# Substitutions in a minibinder against ribosomal protein uL23

The target was the large ribosomal subunit protein uL23 from Bacillota.

Target sequence: MHYGDIIIAPLITEKASVAASDGKTYVFKCNKNANKFQIKDAVEKAFNVKVAKITTLNTKAKDRRVGRYTGKTKTFKKAYVTLVDGDKIEL

Starting binder sequence: SQEERDLRRALRMRRELNAHLDRIDARFGDDPDADRLIFLLRYVGDMMVLKVQPEPRAGRAIIADSERKMRRLLRELRRVVRRLKREQGQ

Predicted complex (target, then binder):
């Protein structure tokens, strides 16, 4: 699985922004089928960094109503990725 | 409103960027340097859209300078593409 298929987008929420303020932890929206090893490899390759720790959780689908039609929100995996000391993502 | 105009502009820029990146990806996507720069540019394009939306205040530092980052990454990708064209005799 290519790292572009694993790492979907940055996750910018109040909680994720607080975690990122230490300069070592970054939060990503990831493919729900990606495991921690795939996410680690993807982040290390895409950003040229070393990962010390990963914590993940899956979001839950929610009912979504548009007029008379009902559907589901898409699910994704939220990944909290902590880099080794001295590394940071520089773009 | 100005916020709506800014969002439409950001969405258009991301769409145009991604279309350009898709063409490069089709030709040079197997090269590791090109592949990585294409990914980083898509990621920064997403940050540019996030920048113009209502946000928690804590998120602004992470997405700051996305336009500068995009310009730098585009310069790097252009260098890689030029190298690859020379290697292919083009």
């Amino acid at each position: 699985m290519h790292y572009g298929d694993i790492i979907i987008a940055p996750l910018i929420t109040e909680k994720a922004s607080v975690a990122a303020s230490d300069g070592k932890t970054y939060v990503f929206k990831c493919n729900k089928n990606a495991n921690k090893f795939q996410i680690k490899d993807a982040v290390e390759k895409a950003f040229n960094v070393k990962v010390a720790k990963i914590t993940t959780l899956n979001t839950k689908a929610k009912d979504r109503r548009v007029g008379r039609y009902t559907g589901k929100t898409k699910t994704f995996k939220k990944a909290y990725v902590t880099l080794v000391d001295g590394d940071k993502i520089e773009l | 409103s100005q916020e709506e105009r800014d969002l439409r502009r950001a969405l258009r820029m991301r769409r145009e960027l991604n279309a350009h990146l898709d063409r490069i990806d089709a030709r040079f996507g197997d090269d590791p340097d090109a592949d990585r720069l294409i990914f980083l540019l898509r990621y920064v394009g997403d940050m540019m859209v996030l920048k113009v939306q209502p946000e928690p205040r804590a998120g602004r530092a992470i997405i700051a300078d996305s336009e500068r980052k995009m310009r730098r990454l585009l310069r790097e990708l252009r260098r890689v593409v030029r190298r690859l064209k020379r290697e292919q005799g083009q």

All structures and outcomes described here were computed, and none rests on a binding measurement.

Round 1. The binder substitutions L40→M and V44→L, both in helix 2, together scored far below the starting design, which remained the incumbent. L40 had rested against target F47 and L91, while V44 only grazed L91. The variant could not be placed reliably on the target. Both substitutions preserved hydrophobicity, suggesting a problem of shape, though neither was tested alone.

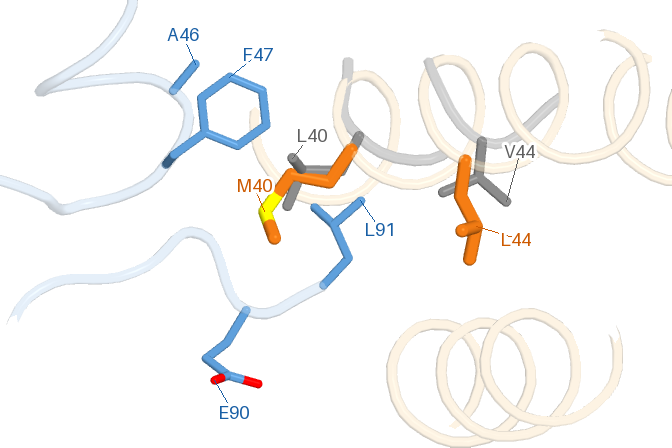
L40→M and V44→L near target A46, F47, E90 and L91, with old side chains in gray, new ones in orange and target residues in blue. In every panel, a dashed line is a polar contact in that particular model; the discussion ignores those that don't recur across predictions.

Round 2. Combining P32→R and F39→M in helix 2 was predicted to be severely damaging. P32 had made no lasting contact, whereas the F39 ring had lain against target Y3, G4, I7, A46 and F47. No dependable binding mode emerged. Loss of the ring seemed the likelier cause, but this round could not separate the two substitutions.

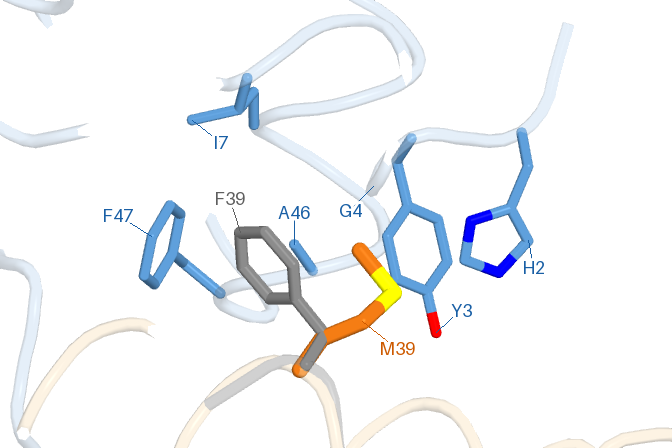
F39→M, overlaid on the earlier pose, with target Y3, G4, I7, A46 and F47.

Round 3. P56→K, in the loop between binder helices 2 and 3, was expected to reduce affinity sharply. The proline had contacted target T13 and E14, and the lysine variant had no well-defined position on the target. Proline restricts the backbone, so it may have held the loop in a useful shape, a role that a positive charge near target E14 could not replace.

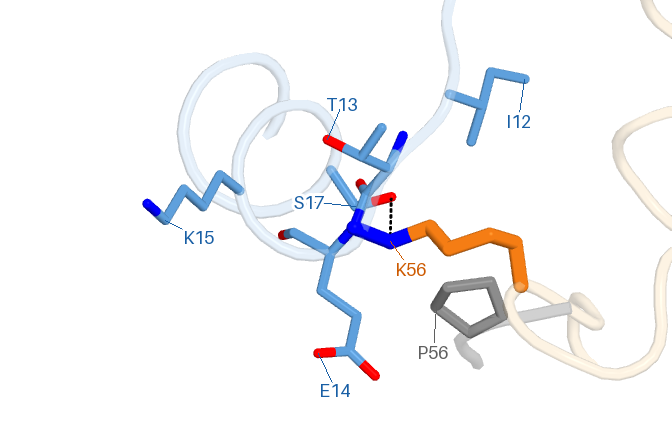
P56→K beside target I12, T13, E14, K15 and S17.

Round 4. With R36→S and Y43→L in helix 2, the design was predicted to bind much more weakly. R36 had touched target A46 and hydrogen-bonded to its backbone, while its own backbone bonded to target Y3. Y43 had nestled among target A9, P10, F28, F47 and L91. The new complex was too uncertain to interpret. Leucine may have been too small to fill the aromatic site, although the shortened side chain at 36 could also have contributed.

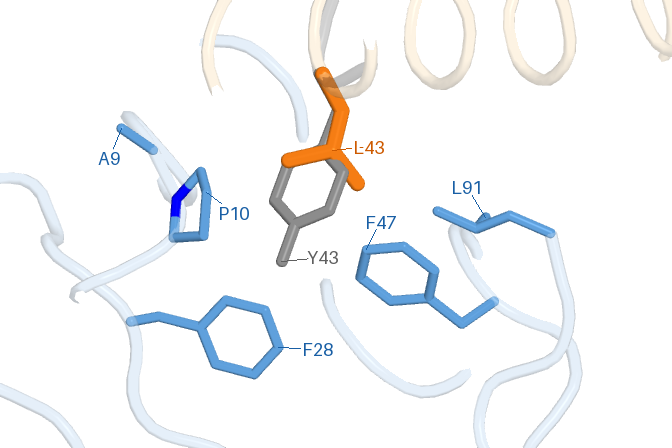
Y43→L, overlaid on the earlier pose, among target A9, P10, F28, F47 and L91.

Round 5. F39→M alone scored far below the incumbent and again gave no trustworthy complex. This substitution was therefore sufficient for a loss like that of round 2. A flexible methionine, though hydrophobic, probably could not reproduce the broad, flat surface that phenylalanine had presented to target Y3, I7 and F47.

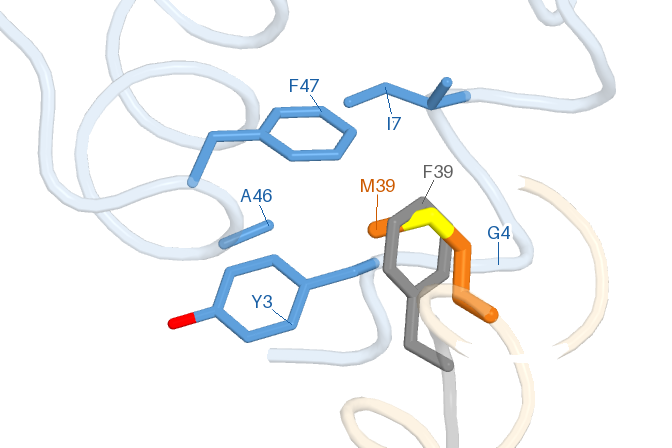
F39→M with target Y3, G4, I7, A46 and F47.

Round 6. K51→L in helix 2 and R78→E in helix 3 were jointly expected to enhance affinity, and the variant became the incumbent. K51 had lacked a stable partner, but L51 lay against target I12, while binder I62 and I63 lost their contacts with that residue. Position 78 made no persistent contact before or after. The pairing of leucine with isoleucine offered the more direct explanation, but an effect of the charge reversal at 78 could not be excluded.

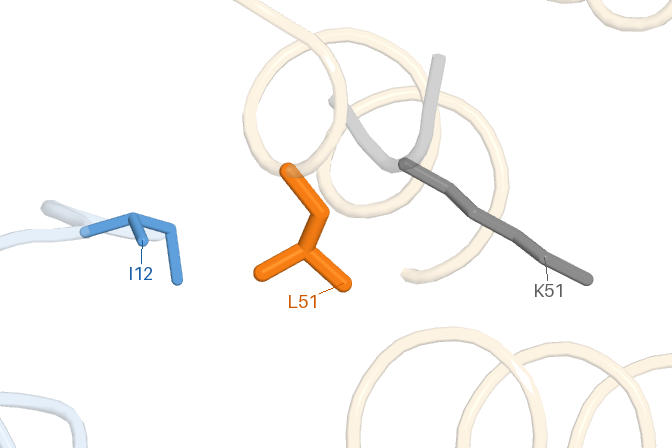
K51→L beside target I12.

Round 7. P56→I in the loop and R72→M in helix 3 were expected to hurt binding and were not retained. I56 kept the proline's contact with target T13 and added target I12. M72 lost the arginine's hydrogen bond to the backbone of target L91, although binder K69 gained one there. The new contacts apparently did not make up for a looser loop, the missing arginine, or both.

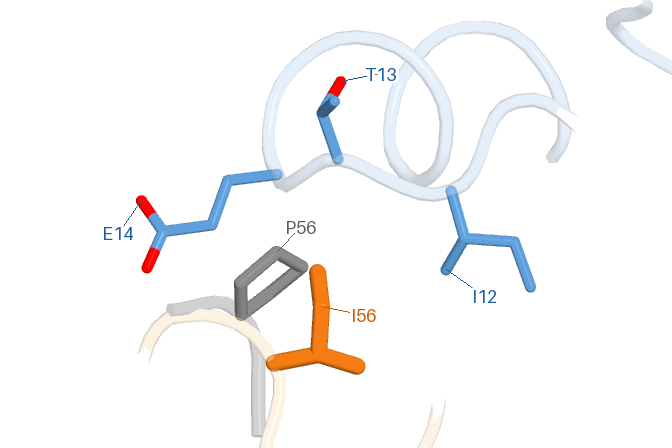
P56→I beside target I12, T13 and E14.

Round 8. R36→E in helix 2, paired with K69→F in helix 3, was predicted to be highly damaging. R36 had hydrogen-bonded to the backbone of target A46, and K69 had lain along target L91. The variant found no convincing placement. A glutamate side chain cannot donate a hydrogen bond to a backbone carbonyl, and phenylalanine might have fitted poorly beside L91, so either could have been responsible.

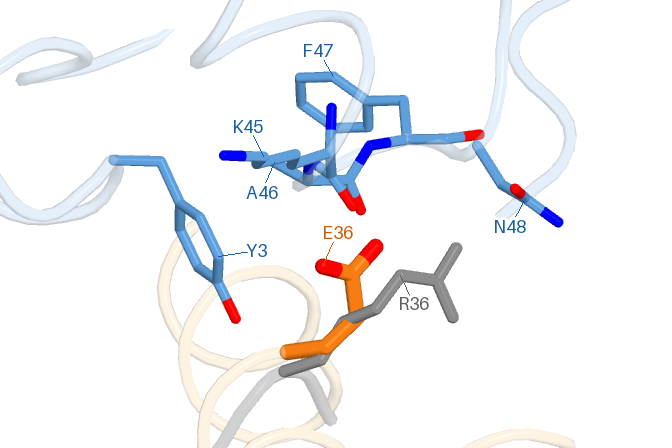
R36→E, overlaid on the earlier pose, near target Y3, K45, A46, F47 and N48.

Round 9. P54→K, at the end of helix 2, gave a design predicted to bind much more tightly, and it became the incumbent. The proline had made no sustained contact, whereas K54 reached target I12 and hydrogen-bonded to target S17. The far end of the interface also shifted. Binder D30 took over from D35 in bonding to target H2, D35 now leaned on target Y3 and bonded to its backbone instead, and binder F39 lost contact with target G4. The gain could have come from the lysine's contacts or from removing a proline, which lacks the amide hydrogen needed for regular helical bonding.

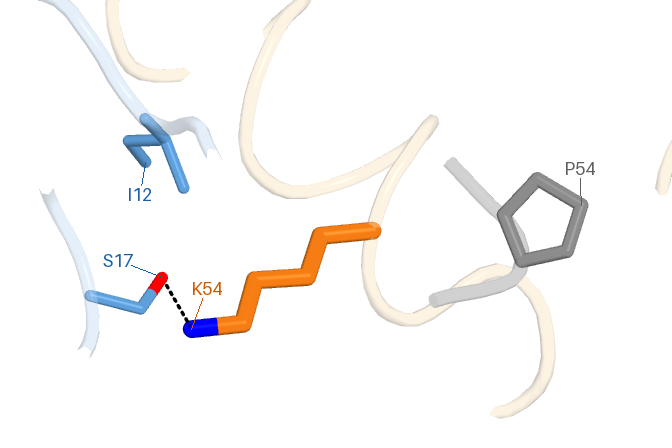
P54→K with target I12 and S17, the old binder overlaid on the new pose.

Round 10. R36→H was predicted to be tolerated, without displacing the incumbent. By this stage R36 contacted target Y3 and A46 and hydrogen-bonded to the backbones of target K45 and A46. Histidine kept all of these except the K45 bond. The bonds from binder D30 to target H2 and from binder K54 to target S17 also disappeared, as did the packing of binder D35 against target Y3, suggesting that these contacts contributed little.

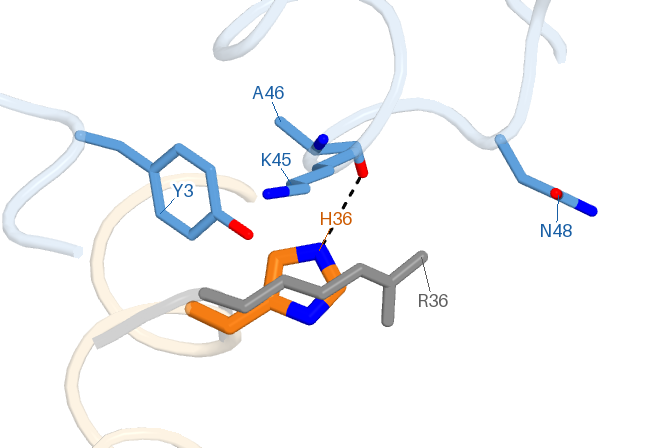
R36→H near target Y3, K45, A46 and N48.

Round 11. K54→L scored about level with the incumbent, so lysine was kept. Leucine only brushed target I12 and could not hydrogen-bond to target S17. Because such different side chains performed alike, the gain in round 9 probably owed more to removing proline than to the particular contacts of lysine.

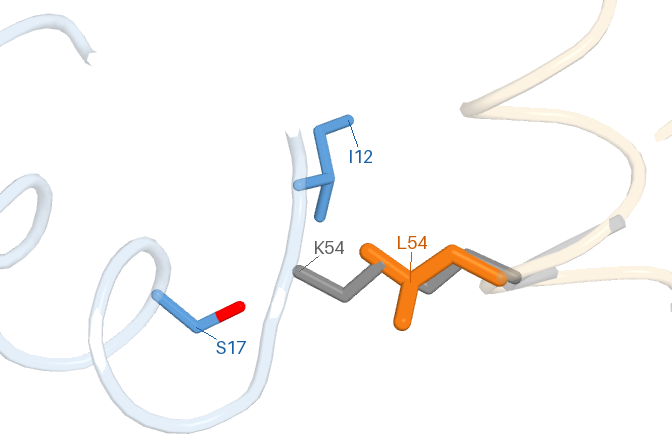
K54→L beside target I12 and S17.

Round 12. R36→Q was expected to leave affinity essentially unchanged and was not adopted. Glutamine reproduced the contacts with target Y3 and A46 and the hydrogen bonds to the target backbone at K45 and A46. Together with the histidine result, this suggested that a hydrogen-bond donor could serve here without a positive charge.

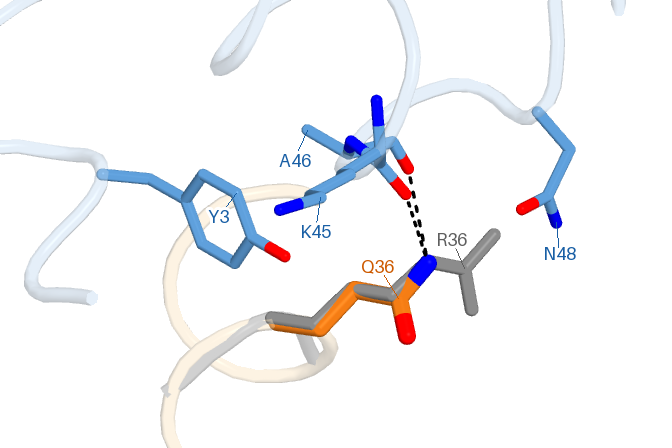
R36→Q near target Y3, K45, A46 and N48.

Round 13. M47→L in helix 2 was predicted to be neutral, and methionine stayed. Both side chains covered target P10 and I12, consistent with a nonpolar patch that accepted either shape. Contacts from binder L40 to target L91 and from binder Y43 to target I89 lapsed at no evident cost.

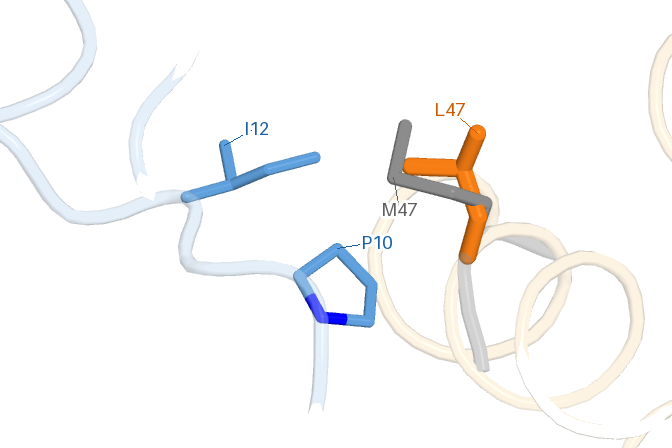
M47→L against target P10 and I12.

Round 14. D30→L, in the loop preceding helix 2, scored on a par with the incumbent and was not carried forward. Leucine gave up the hydrogen bond to target H2 without finding another partner, and the bond from binder K54 to target S17 was again lost. As in round 10, both polar contacts appeared dispensable.

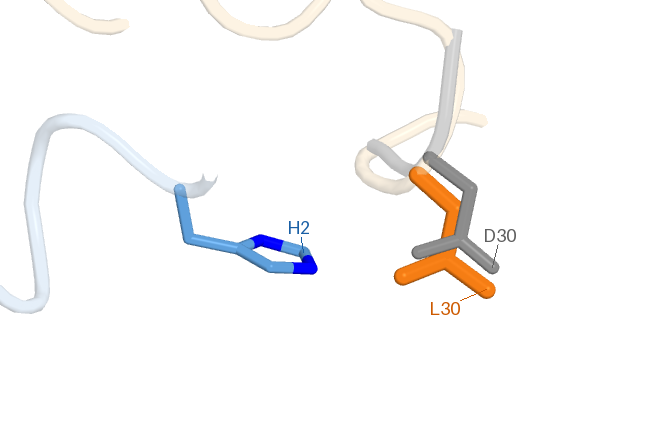
D30→L near target H2.

Round 15. Y43→W was expected to reduce affinity greatly. Tryptophan retained the tyrosine's contacts with target P10, F28 and F47, but exchanged target I89 and L91 for I7 and A9. Binder D35 replaced D30 in bonding to target H2 and lost its packing and backbone bond with target Y3. Binder F39 regained target G4, and binder R72 came to rest against target L91. The larger ring may have forced a less favorable seating of helix 2, although the contacts alone did not explain the size of the loss.

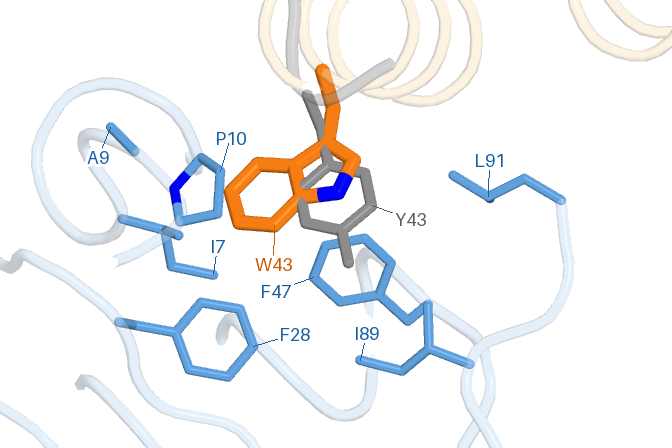
Y43→W among target I7, A9, P10, F28, F47, I89 and L91.

Round 16. A variant carrying R36→L and F39→H was predicted to bind far more weakly. Its position on the target was unresolved. Leucine could not supply the arginine's hydrogen bonds to target K45 and A46, and histidine put a smaller, more polar ring where F39 had met target Y3, I7, A46 and F47. The result fitted the earlier sensitivity of position 39, but could not be assigned to that substitution alone.

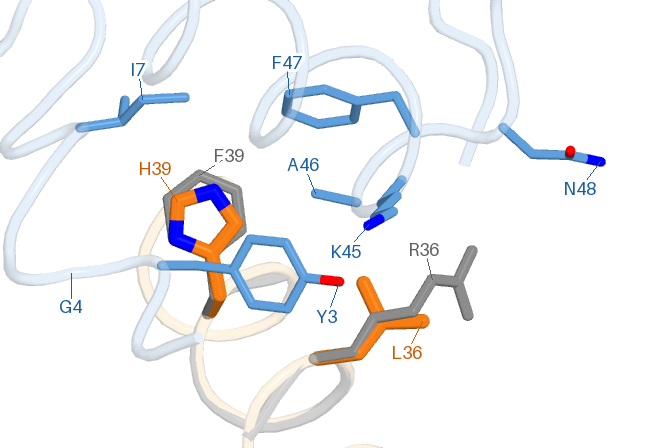
R36→L and F39→H, overlaid on the earlier pose, with target Y3, I7, K45, A46 and F47.

Round 17. R36→M together with K69→S scored far below the incumbent, with no reliable model of the complex. Methionine lacked the donor groups that had engaged the backbone of target K45 and A46, and serine was probably too short to reach target L91 as lysine had. Either loss might have mattered, since position 69 was only ever changed alongside position 36.

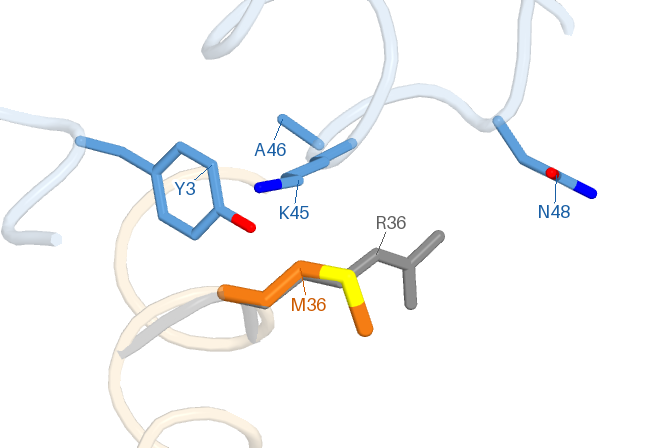
R36→M, overlaid on the earlier pose, near target Y3, K45, A46 and N48.

The best design overall was the incumbent from round 9, carrying K51→L, P54→K and R78→E. It scored far above the starting design, and its interface was predicted with confidence.

Final binder sequence: SQEERDLRRALRMRRELNAHLDRIDARFGDDPDADRLIFLLRYVGDMMVLLVQKEPRAGRAIIADSERKMRRLLRELERVVRRLKREQGQ

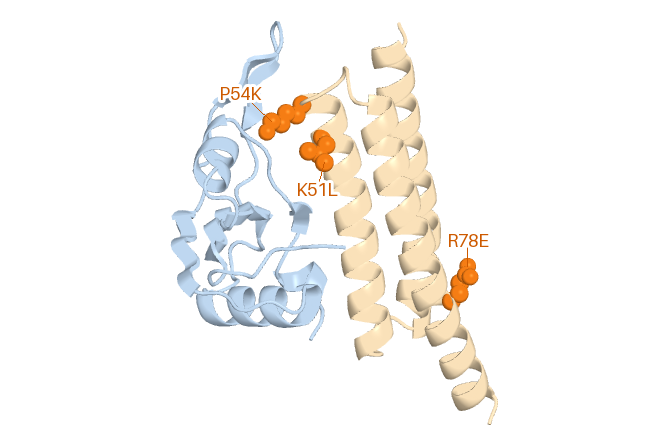
The final complex, with the target in pale blue, the binder in pale orange and side chains that differ from the start as orange spheres.

The predictions favored a binder that laid a largely hydrophobic face of helix 2 across uL23. At its center were phenylalanine at 39, against target Y3, I7, A46 and F47, and tyrosine at 43, against target P10, F28, F47, I89 and L91, with binder L40 alongside. Methionine or leucine at 47 and leucines at 50 and 51 extended this face over target P10 to I12. Position 54 did far better with lysine or leucine than with proline. Position 36 accepted arginine, glutamine or histidine, each hydrogen-bonding to the backbone of target A46, whereas the bonds to target H2 and S17 appeared optional.

Among the changes to avoid, the predictions argued most clearly against methionine at 39, tryptophan at 43 and lysine in place of the loop proline at 56. On the weaker evidence of paired substitutions, they also favored keeping binder L40 and V44, avoiding serine, glutamate or nonpolar residues at 36, and retaining the long, basic K69 and R72 beside target L91.